Biochemist: The target is the tRNA-binding domain of the phenylalanine--tRNA ligase beta subunit from Deinococcus radiodurans: PAPVGGVLLVAVKAAEPMEGTQLTKLTLDTGENGEKTIASGAPNAVGLPAGTMVALVTPGTTLGGITYGVRPMQGVESWGMAASAKELGIGESNAGILTFPAGTAAPGTPLR

The starting design is a 72-residue minibinder: MAENFSPEEMAKIAKAGMEDPDGLSPSARRAYNRVINGGFSAKSPDPADRAKYLVMMYAVVNEYLENLKKRQ

In silico complex, binder last:
């Protein structure tokens, strides 16, 4: 089936430092889209516990005039991007990505 | 921060932020008003509506708590 698009609430399965970079590799349960990886430079992506949820801007999604995609980042093929409050337009913080408790919603639940 | 609160506690904190003239940015105030005046609810039978409510409330509560910390 075709990938589910838009901004999705997804669950972190693992957060691993990308050695030699300032990036964190997040392995995500995206629901119907399956397991995906992203690279995030957000300081609060470091060490995220399994189960923590983030807002994933999926490939092909346009947000703020920017269309996100699959992007090679230091050896990780990043499947979209984990968004900050500012990037989603629900606050002014761009200091880190939004995080939510495990169980906030089923992985893959659409936000937009 | 917001993850340590029940939905009811988050609603009280968000309301306090709205009542504080310097508590929330314009975009956070719009998010709060969308939740309160729109069709989103923590009690909706639609899990997507519950998720949208919670995401907006977490963002609003976290912004307010961060703004309070800056006043120290």
């Amino acid at each position: 089936p075709a990938p589910v698009g838009g901004v999705l609430l997804v669950a972190v399965k693992a957060a691993e430092p990308m050695e030699g970079t300032q990036l964190t590799k997040l392995t995500l349960d995206t629901g119907e889209n399956g397991e995906k990886t992203i690279a995030s430079g957000a300081p609060n992506a470091v060490g995220l516990p399994a189960g923590t949820m983030v807002a994933l801007v999926t490939p092909g999604t346009t947000l703020g005039g920017i269309t996100y995609g699959v992007r090679p980042m230091q050896g990780v093929e990043s499947w979209g991007m984990a968004a900050s409050a500012k990037e989603l337009g629900i606050g002014e913080s761009n200091a880190g990505i939004l995080t939510f408790p495990a169980g906030t919603a089923a992985p893959g639940t659409p936000l937009r | 921060m917001a993850e340590n609160f029940s939905p009811e506690e988050m609603a009280k904190i968000a309301k306090a932020g709205m009542e504080d003239p310097d508590g929330l940015s314009p975009s956070a105030r719009r998010a709060y008003n969308r939740v309160i005046n729109g069709g989103f609810s923590a009690k909706s039978p639609d899990p997507a509506d519950r998720a949208k409510y919670l995401v907006m409330m977490y963002a609003v509560v976290n912004e307010y708590l961060e703004n309070l910390k800056k006043r120290q």

Where do they meet?

Structural biologist: The site is mostly loops. The binder's third helix lies against target Leu9, Ile90, Phe100, Pro101, Thr104 and Leu111, and its second and third helices both reach the target loop from Ile90 to Glu92. The structures and effects I describe are computed predictions, plausible but unconfirmed by measurement. Each candidate is compared with the baseline, the best design so far.

Biochemist: The first change is p.Met56Val, in the third helix. What does it do?

Structural biologist: Binder Met56 has no consistent contact with the target. With valine, predicted affinity rises sharply, and this becomes the baseline. Val56 only grazes target Ile90, too little to explain so large a gain.

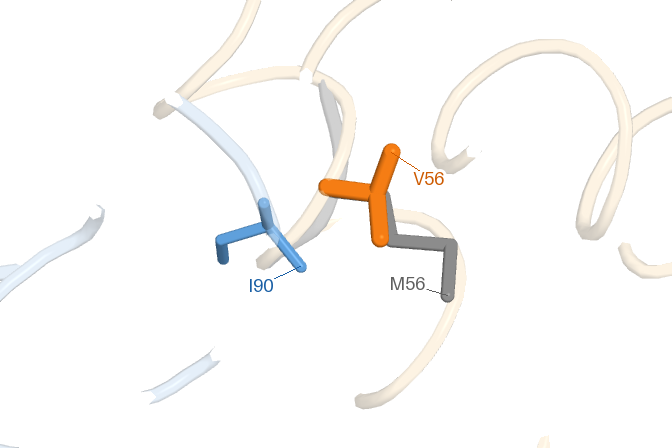
The change p.Met56Val near target Ile90, with the old side chain gray, the new one orange and target residues blue. These views use one predicted model apiece and draw its polar contacts as dashes; the description keeps to bonds found in a majority of the models.

Biochemist: What about p.Lys52Leu, one turn earlier?

Structural biologist: Binder Lys52 rests against target Leu111. The change is expected to enhance affinity and is carried forward. Leu52 meets target Leu111 and Arg112, probably a better match for their nonpolar portions. Binder Asp49 gains a salt bridge to target Arg112 and binder Glu66 a hydrogen bond to target Ser93, while binder Ala48 eases off target Pro110.

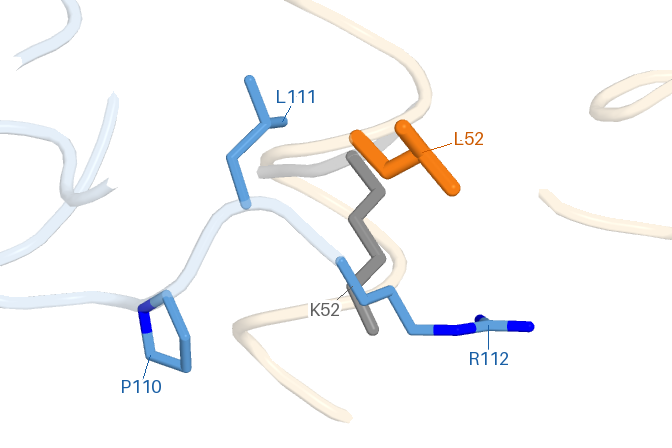
The change p.Lys52Leu with target Pro110, Leu111 and Arg112.

Biochemist: And p.Glu63Leu, farther along that helix?

Structural biologist: Binder Glu63 hydrogen-bonds to the backbone of target Glu92. Predicted affinity falls. Leucine cannot make that bond and finds no lasting contact, which likely explains the cost. The binder's Glu66 bond also goes, although its Ser27 gains one to target Glu92.

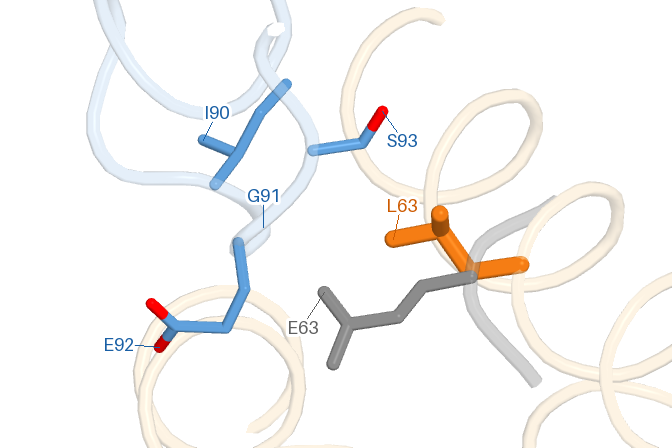
The change p.Glu63Leu beside target Ile90 through Ser93.

Biochemist: How does p.Ala48Ser fare?

Structural biologist: Binder Ala48, early in the third helix, brushes target Thr109 and Pro110. Predicted affinity is essentially unchanged, so the baseline keeps alanine. Serine hydrogen-bonds to the target's Pro110 backbone and Arg112, but binder Leu52 loses its packing against target Leu111, perhaps cancelling the benefit.

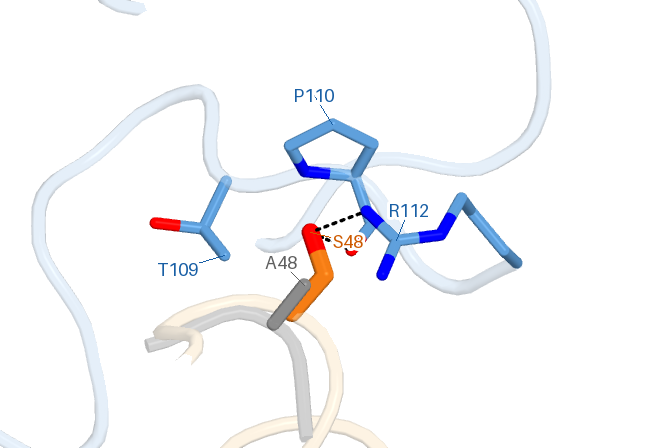
The change p.Ala48Ser with target Thr109, Pro110 and Arg112.

Biochemist: What happens with p.Pro47Thr + p.Val55Tyr, both in the third helix?

Structural biologist: Binder Pro47 skims target Thr109, while binder Val55 nestles among target Leu9, Phe100 and Leu111. Predicted affinity falls steeply. The binder cannot be placed reliably on the target, and this pair alone cannot show which change is responsible.

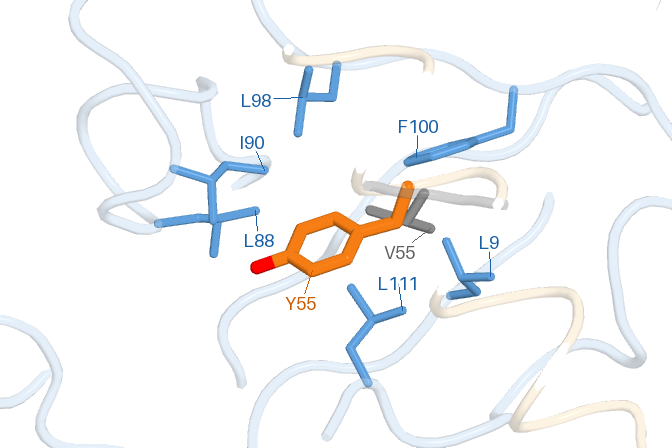
The p.Val55Tyr change of the pair, with target Leu9, Phe100 and Leu111.

Biochemist: And p.Val55Tyr by itself?

Structural biologist: Replacing that same enclosed valine is expected to reduce affinity greatly, again with no dependable binding arrangement. Tyrosine is therefore enough to do the damage, probably because its ring is too large for the hydrophobic pocket.

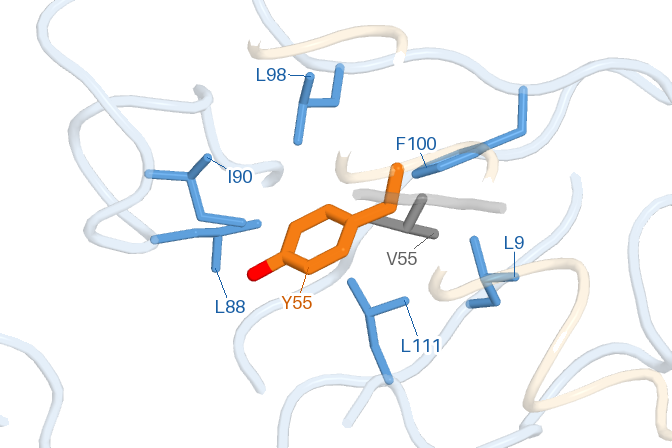
The change p.Val55Tyr among target Leu9, Leu98, Phe100 and Leu111.

Biochemist: What does p.Ala28Trp do in the second helix?

Structural biologist: Binder Ala28 lightly touches target Ile90 and Gly91. Predicted affinity falls a long way, and the binder's position becomes uncertain. A light contact need not mean spare room: the helix may lie too close to this loop to admit an indole ring.

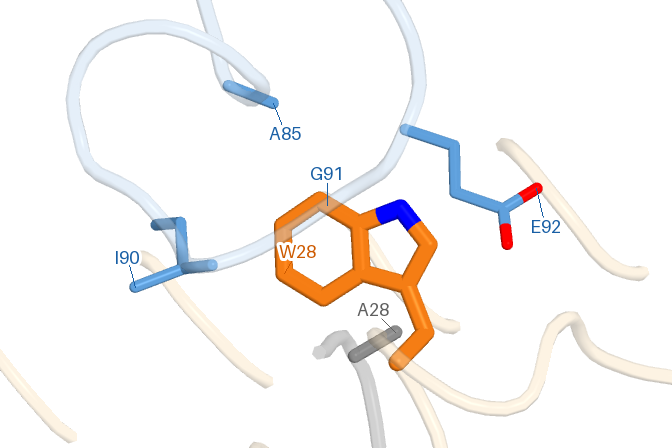
The change p.Ala28Trp near target Ala85, Ile90, Gly91 and Glu92.

Biochemist: How about p.Phe40Gln + p.Glu63Gln?

Structural biologist: Phe40, in a binder loop, grazes target Arg112, and binder Glu63 bonds to the target's Glu92 backbone. The pair is expected to reduce affinity. Gln40 has no stable contact, and Gln63 only brushes target Gly91 and Glu92. The binder's Glu66 bond is lost and its Ser27 gains one, as with Leu63, but either change could carry the cost.

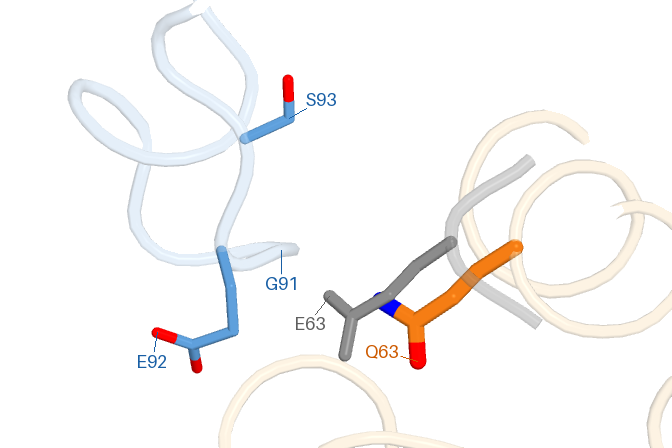
The change p.Glu63Gln with target Gly91, Glu92 and Ser93.

Biochemist: What comes of p.Val55Ile?

Structural biologist: Binder Val55 sits against target Leu9, Phe100 and Leu111. Although isoleucine adds just one carbon, predicted affinity falls sharply. It keeps target Phe100 and Leu111 but trades Leu9 for Leu98, suggesting that the pocket selects for shape as well as hydrophobicity.

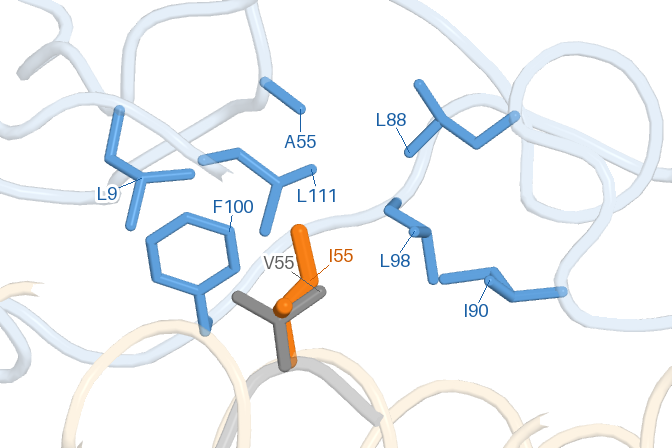
The change p.Val55Ile among target Leu9, Leu98, Phe100 and Leu111.

Biochemist: And p.Asp49Leu, near the start of the third helix?

Structural biologist: Binder Asp49 forms the salt bridge with target Arg112. Leucine is expected to reduce affinity. It makes only glancing contact with that arginine, and the position may suit a charged, water-compatible side chain better than a greasy one.

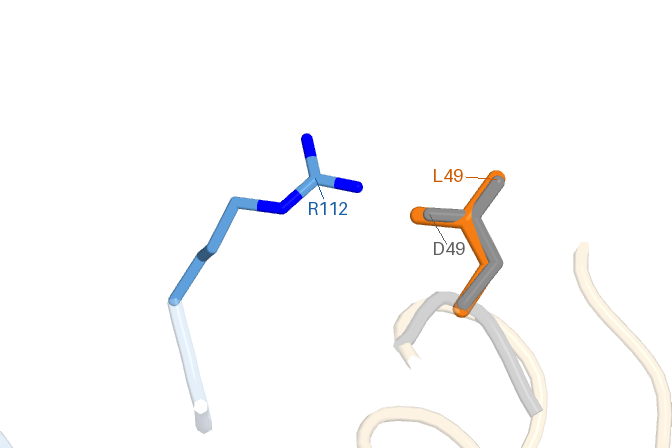
The change p.Asp49Leu beside target Arg112.

Biochemist: What is the effect of p.Phe40Trp?

Structural biologist: The binder's loop residue Phe40 just reaches target Arg112. Predicted affinity falls with tryptophan, which makes no persistent contact. Losing so faint a touch explains little; the larger ring might instead disturb the binder's own loop.

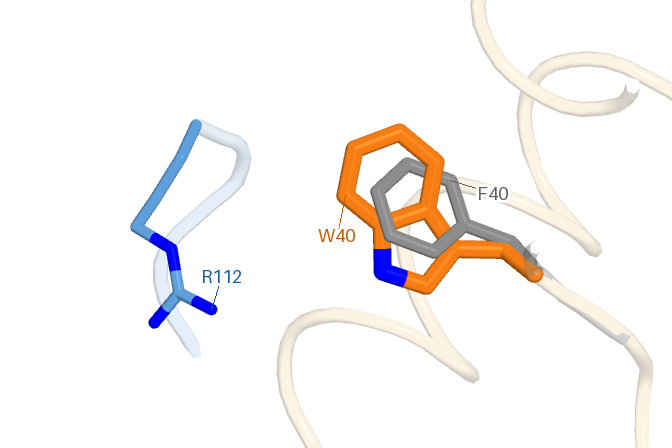
The change p.Phe40Trp near target Arg112.

Biochemist: How does p.Ser25Lys compare?

Structural biologist: Binder Ser25, in the loop before the second helix, lies against target Glu92. This candidate is expected to reduce affinity. Lysine still touches that glutamate but forms no salt bridge. Binder Ser27 gains a hydrogen bond to it, while binder Glu63 and Glu66 lose theirs to the same target loop, so the longer side chain may unsettle its neighbors.

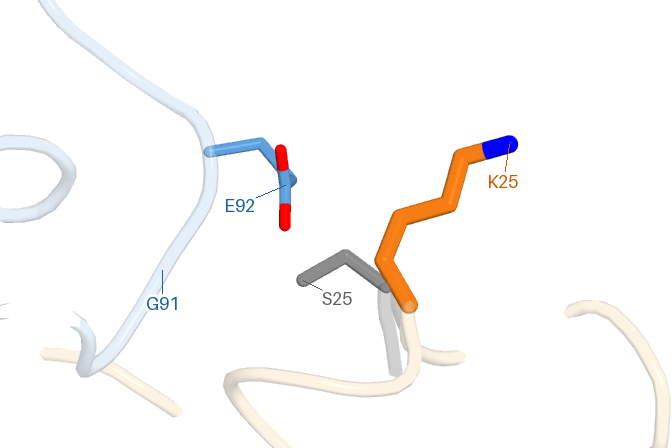
The change p.Ser25Lys with target Gly91 and Glu92.

Biochemist: What about p.Ala51Gly + p.Glu63Gly?

Structural biologist: Binder Ala51 makes light contact with target Leu9, Ala105, Thr109 and Leu111, and binder Glu63 holds the target's Glu92 backbone. Predicted affinity falls heavily, leaving no trustworthy placement. Two glycines could loosen the third helix as well as remove contacts, though their shares cannot be separated.

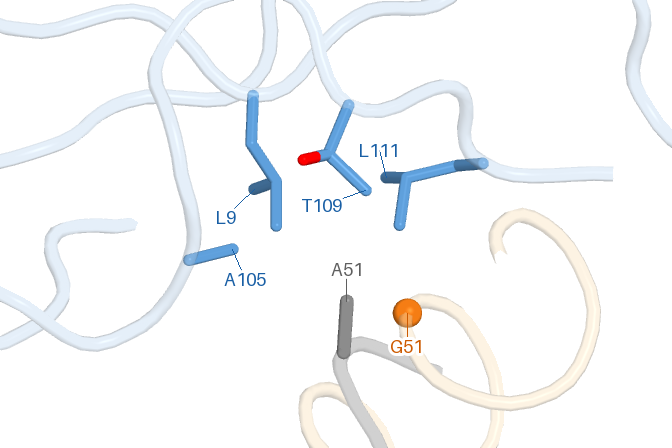
The change p.Ala51Gly with target Leu9, Ala105, Thr109 and Leu111.

Biochemist: And p.Leu54Lys, in the same helix?

Structural biologist: Binder Leu54 leans on target Thr104. With lysine, predicted affinity falls. Lys54 keeps that contact and adds a hydrogen bond to the threonine's backbone, while binder Glu66 loses its bond to target Ser93. The new bond may not repay the cost of partly removing a charge from water.

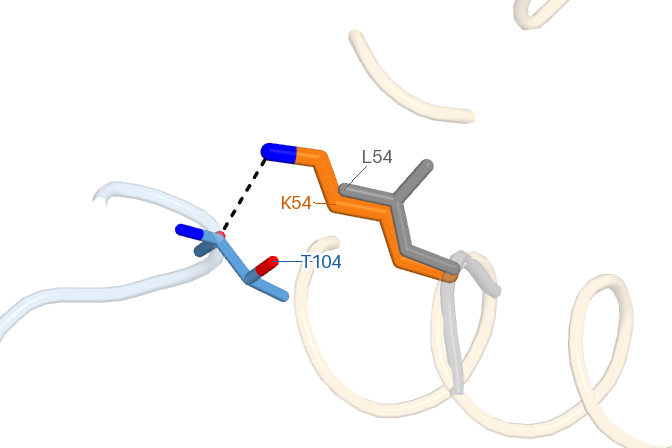
The change p.Leu54Lys beside target Thr104.

Biochemist: What does p.Val55Trp give?

Structural biologist: It replaces the binder valine held by target Leu9, Phe100 and Leu111, and is expected to reduce affinity severely. No well-defined complex emerges. As with tyrosine and isoleucine, the pocket seems to have little room beyond what valine fills.

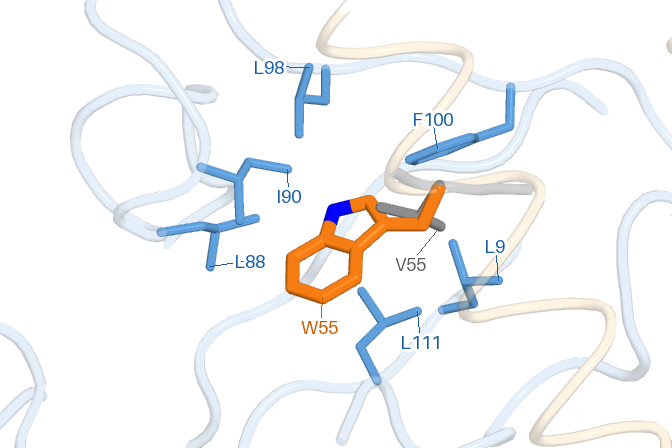
The change p.Val55Trp among target Leu9, Leu98, Phe100 and Leu111.

Biochemist: How does p.Ala48Ser + p.Asp49Arg turn out?

Structural biologist: Binder Ala48 brushes target Thr109 and Pro110, and binder Asp49 pairs with target Arg112. Predicted affinity rises, and both changes enter the baseline. Ser48 hydrogen-bonds to the target's Pro110 backbone, while Arg49 merely grazes target Arg112. Binder Ser27 gains a bond to target Glu92, and binder Glu66 loses its bond to target Ser93. Serine alone makes no clear difference, so the gain seems to need Arg49, by itself or in combination. The contacts do not show why, but the salt bridge appears dispensable here.

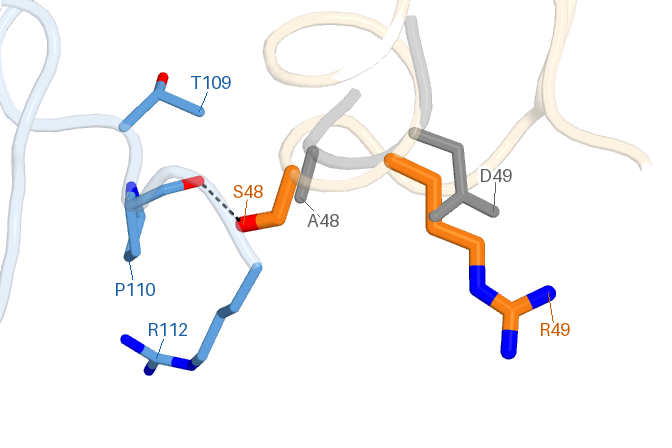
The changes p.Ala48Ser + p.Asp49Arg with target Thr109, Pro110 and Arg112.

Biochemist: From there, what does p.Arg49Glu + p.Glu63Ile do?

Structural biologist: Binder Arg49 skims target Arg112, and binder Glu63 still bonds to the target's Glu92 backbone. Together the changes are expected to reduce affinity. Glu49 skims the arginine without a salt bridge, and Ile63 just touches target Ile90 and Gly91. Binder Ser27 gains packing against target Gly91 and binder Ala28 a backbone hydrogen bond with target Ile90, but binder Leu52 slips off target Leu111. Losing the Glu63 bond is a plausible cause, though neither change is isolated.

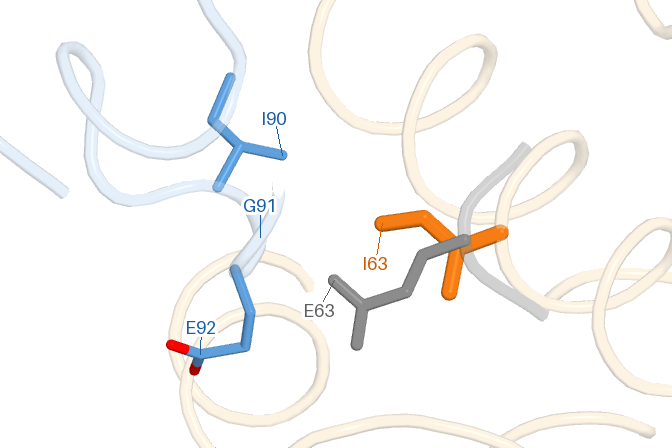
The change p.Glu63Ile with target Ile90, Gly91 and Glu92.

Biochemist: And p.Ala28Gln + p.Glu63Pro?

Structural biologist: Binder Ala28 grazes target Ile90 and Gly91, and binder Glu63 bonds to the backbone of the same loop. Predicted affinity falls drastically, and where the binder sits is unclear. Glutamine might crowd the loop, proline might distort the third helix, or both.

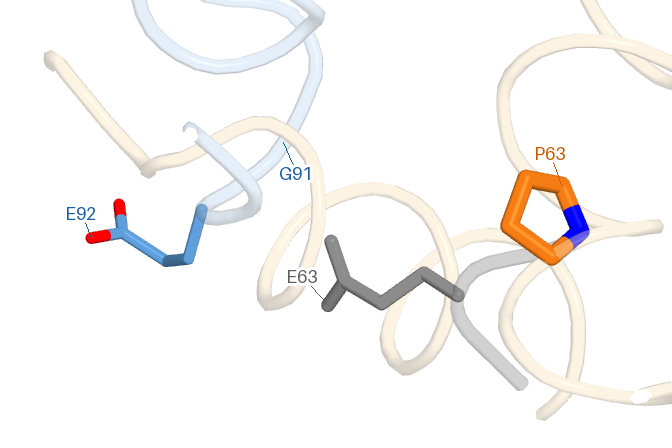
The change p.Glu63Pro laid onto the earlier design's pose, with target Gly91 and Glu92.

Biochemist: What happens with p.Ser48Trp?

Structural biologist: Binder Ser48 hydrogen-bonds to the backbone of target Pro110. Tryptophan is expected to reduce affinity greatly. It gives up that bond and lies against target Arg112, while binder Leu52 loses both target Leu111 and Arg112. Binder Arg34 and Glu66 gain bonds to the target's Arg112 backbone and Ser93, respectively, and binder Ser27 loses its bond to target Glu92. The ring probably displaces packing worth more than the new contacts.

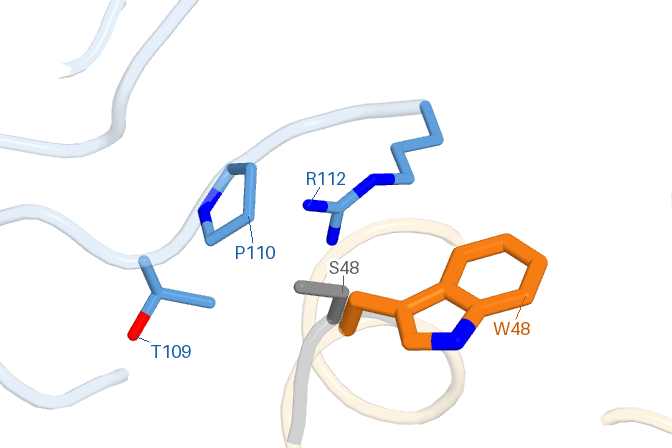
The change p.Ser48Trp with target Thr109, Pro110 and Arg112.

Biochemist: Which candidate is best overall?

Structural biologist: The one carrying p.Ala48Ser + p.Asp49Arg + p.Lys52Leu + p.Met56Val. Its predicted affinity is far above the starting design's, and its interface is modelled with confidence. Its sequence is: MAENFSPEEMAKIAKAGMEDPDGLSPSARRAYNRVINGGFSAKSPDPSRRALYLVVMYAVVNEYLENLKKRQ

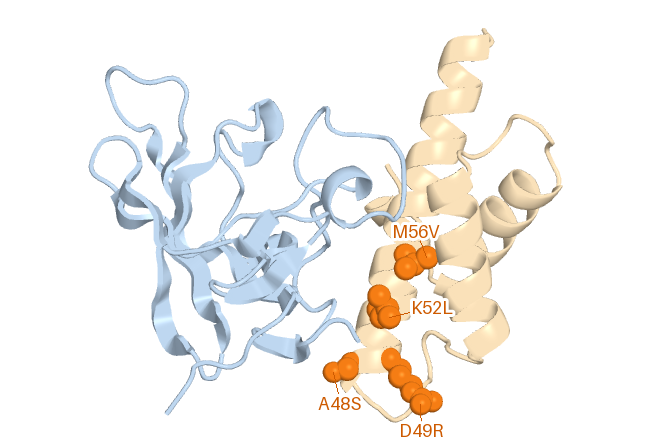
The whole final complex, with the target pale blue, the binder pale orange and side chains that differ from the start as orange spheres.

Biochemist: So what does this target want from a binder?

Structural biologist: The predictions favor a closely fitted hydrophobic face on the third helix. At its center, binder Val55 meets target Leu9, Phe100 and Leu111. Around it, binder Leu52 covers target Leu111 and Arg112, binder Leu54 meets target Thr104, and binder Tyr58 lies on target Phe100 and Pro101. Binder Ala31 and Ala59 rest on target Ile90, though, like Tyr58, they are never varied. Valine is strongly preferred to methionine at binder position 56 despite its slight contact.

At the edges, the predictions favor polar side chains that bond to the target's backbone: binder Ser27 to Gly91 and binder Glu63 to Glu92. Binder Ser48, which bonds to target Pro110, shows a benefit only alongside Arg49. They argue against anything larger than valine at binder position 55, bulky residues at 28 and 48, tryptophan at 40, leucine at 49, lysine at 25 or 54, replacing Glu63, and probably introducing glycine or proline within the third helix.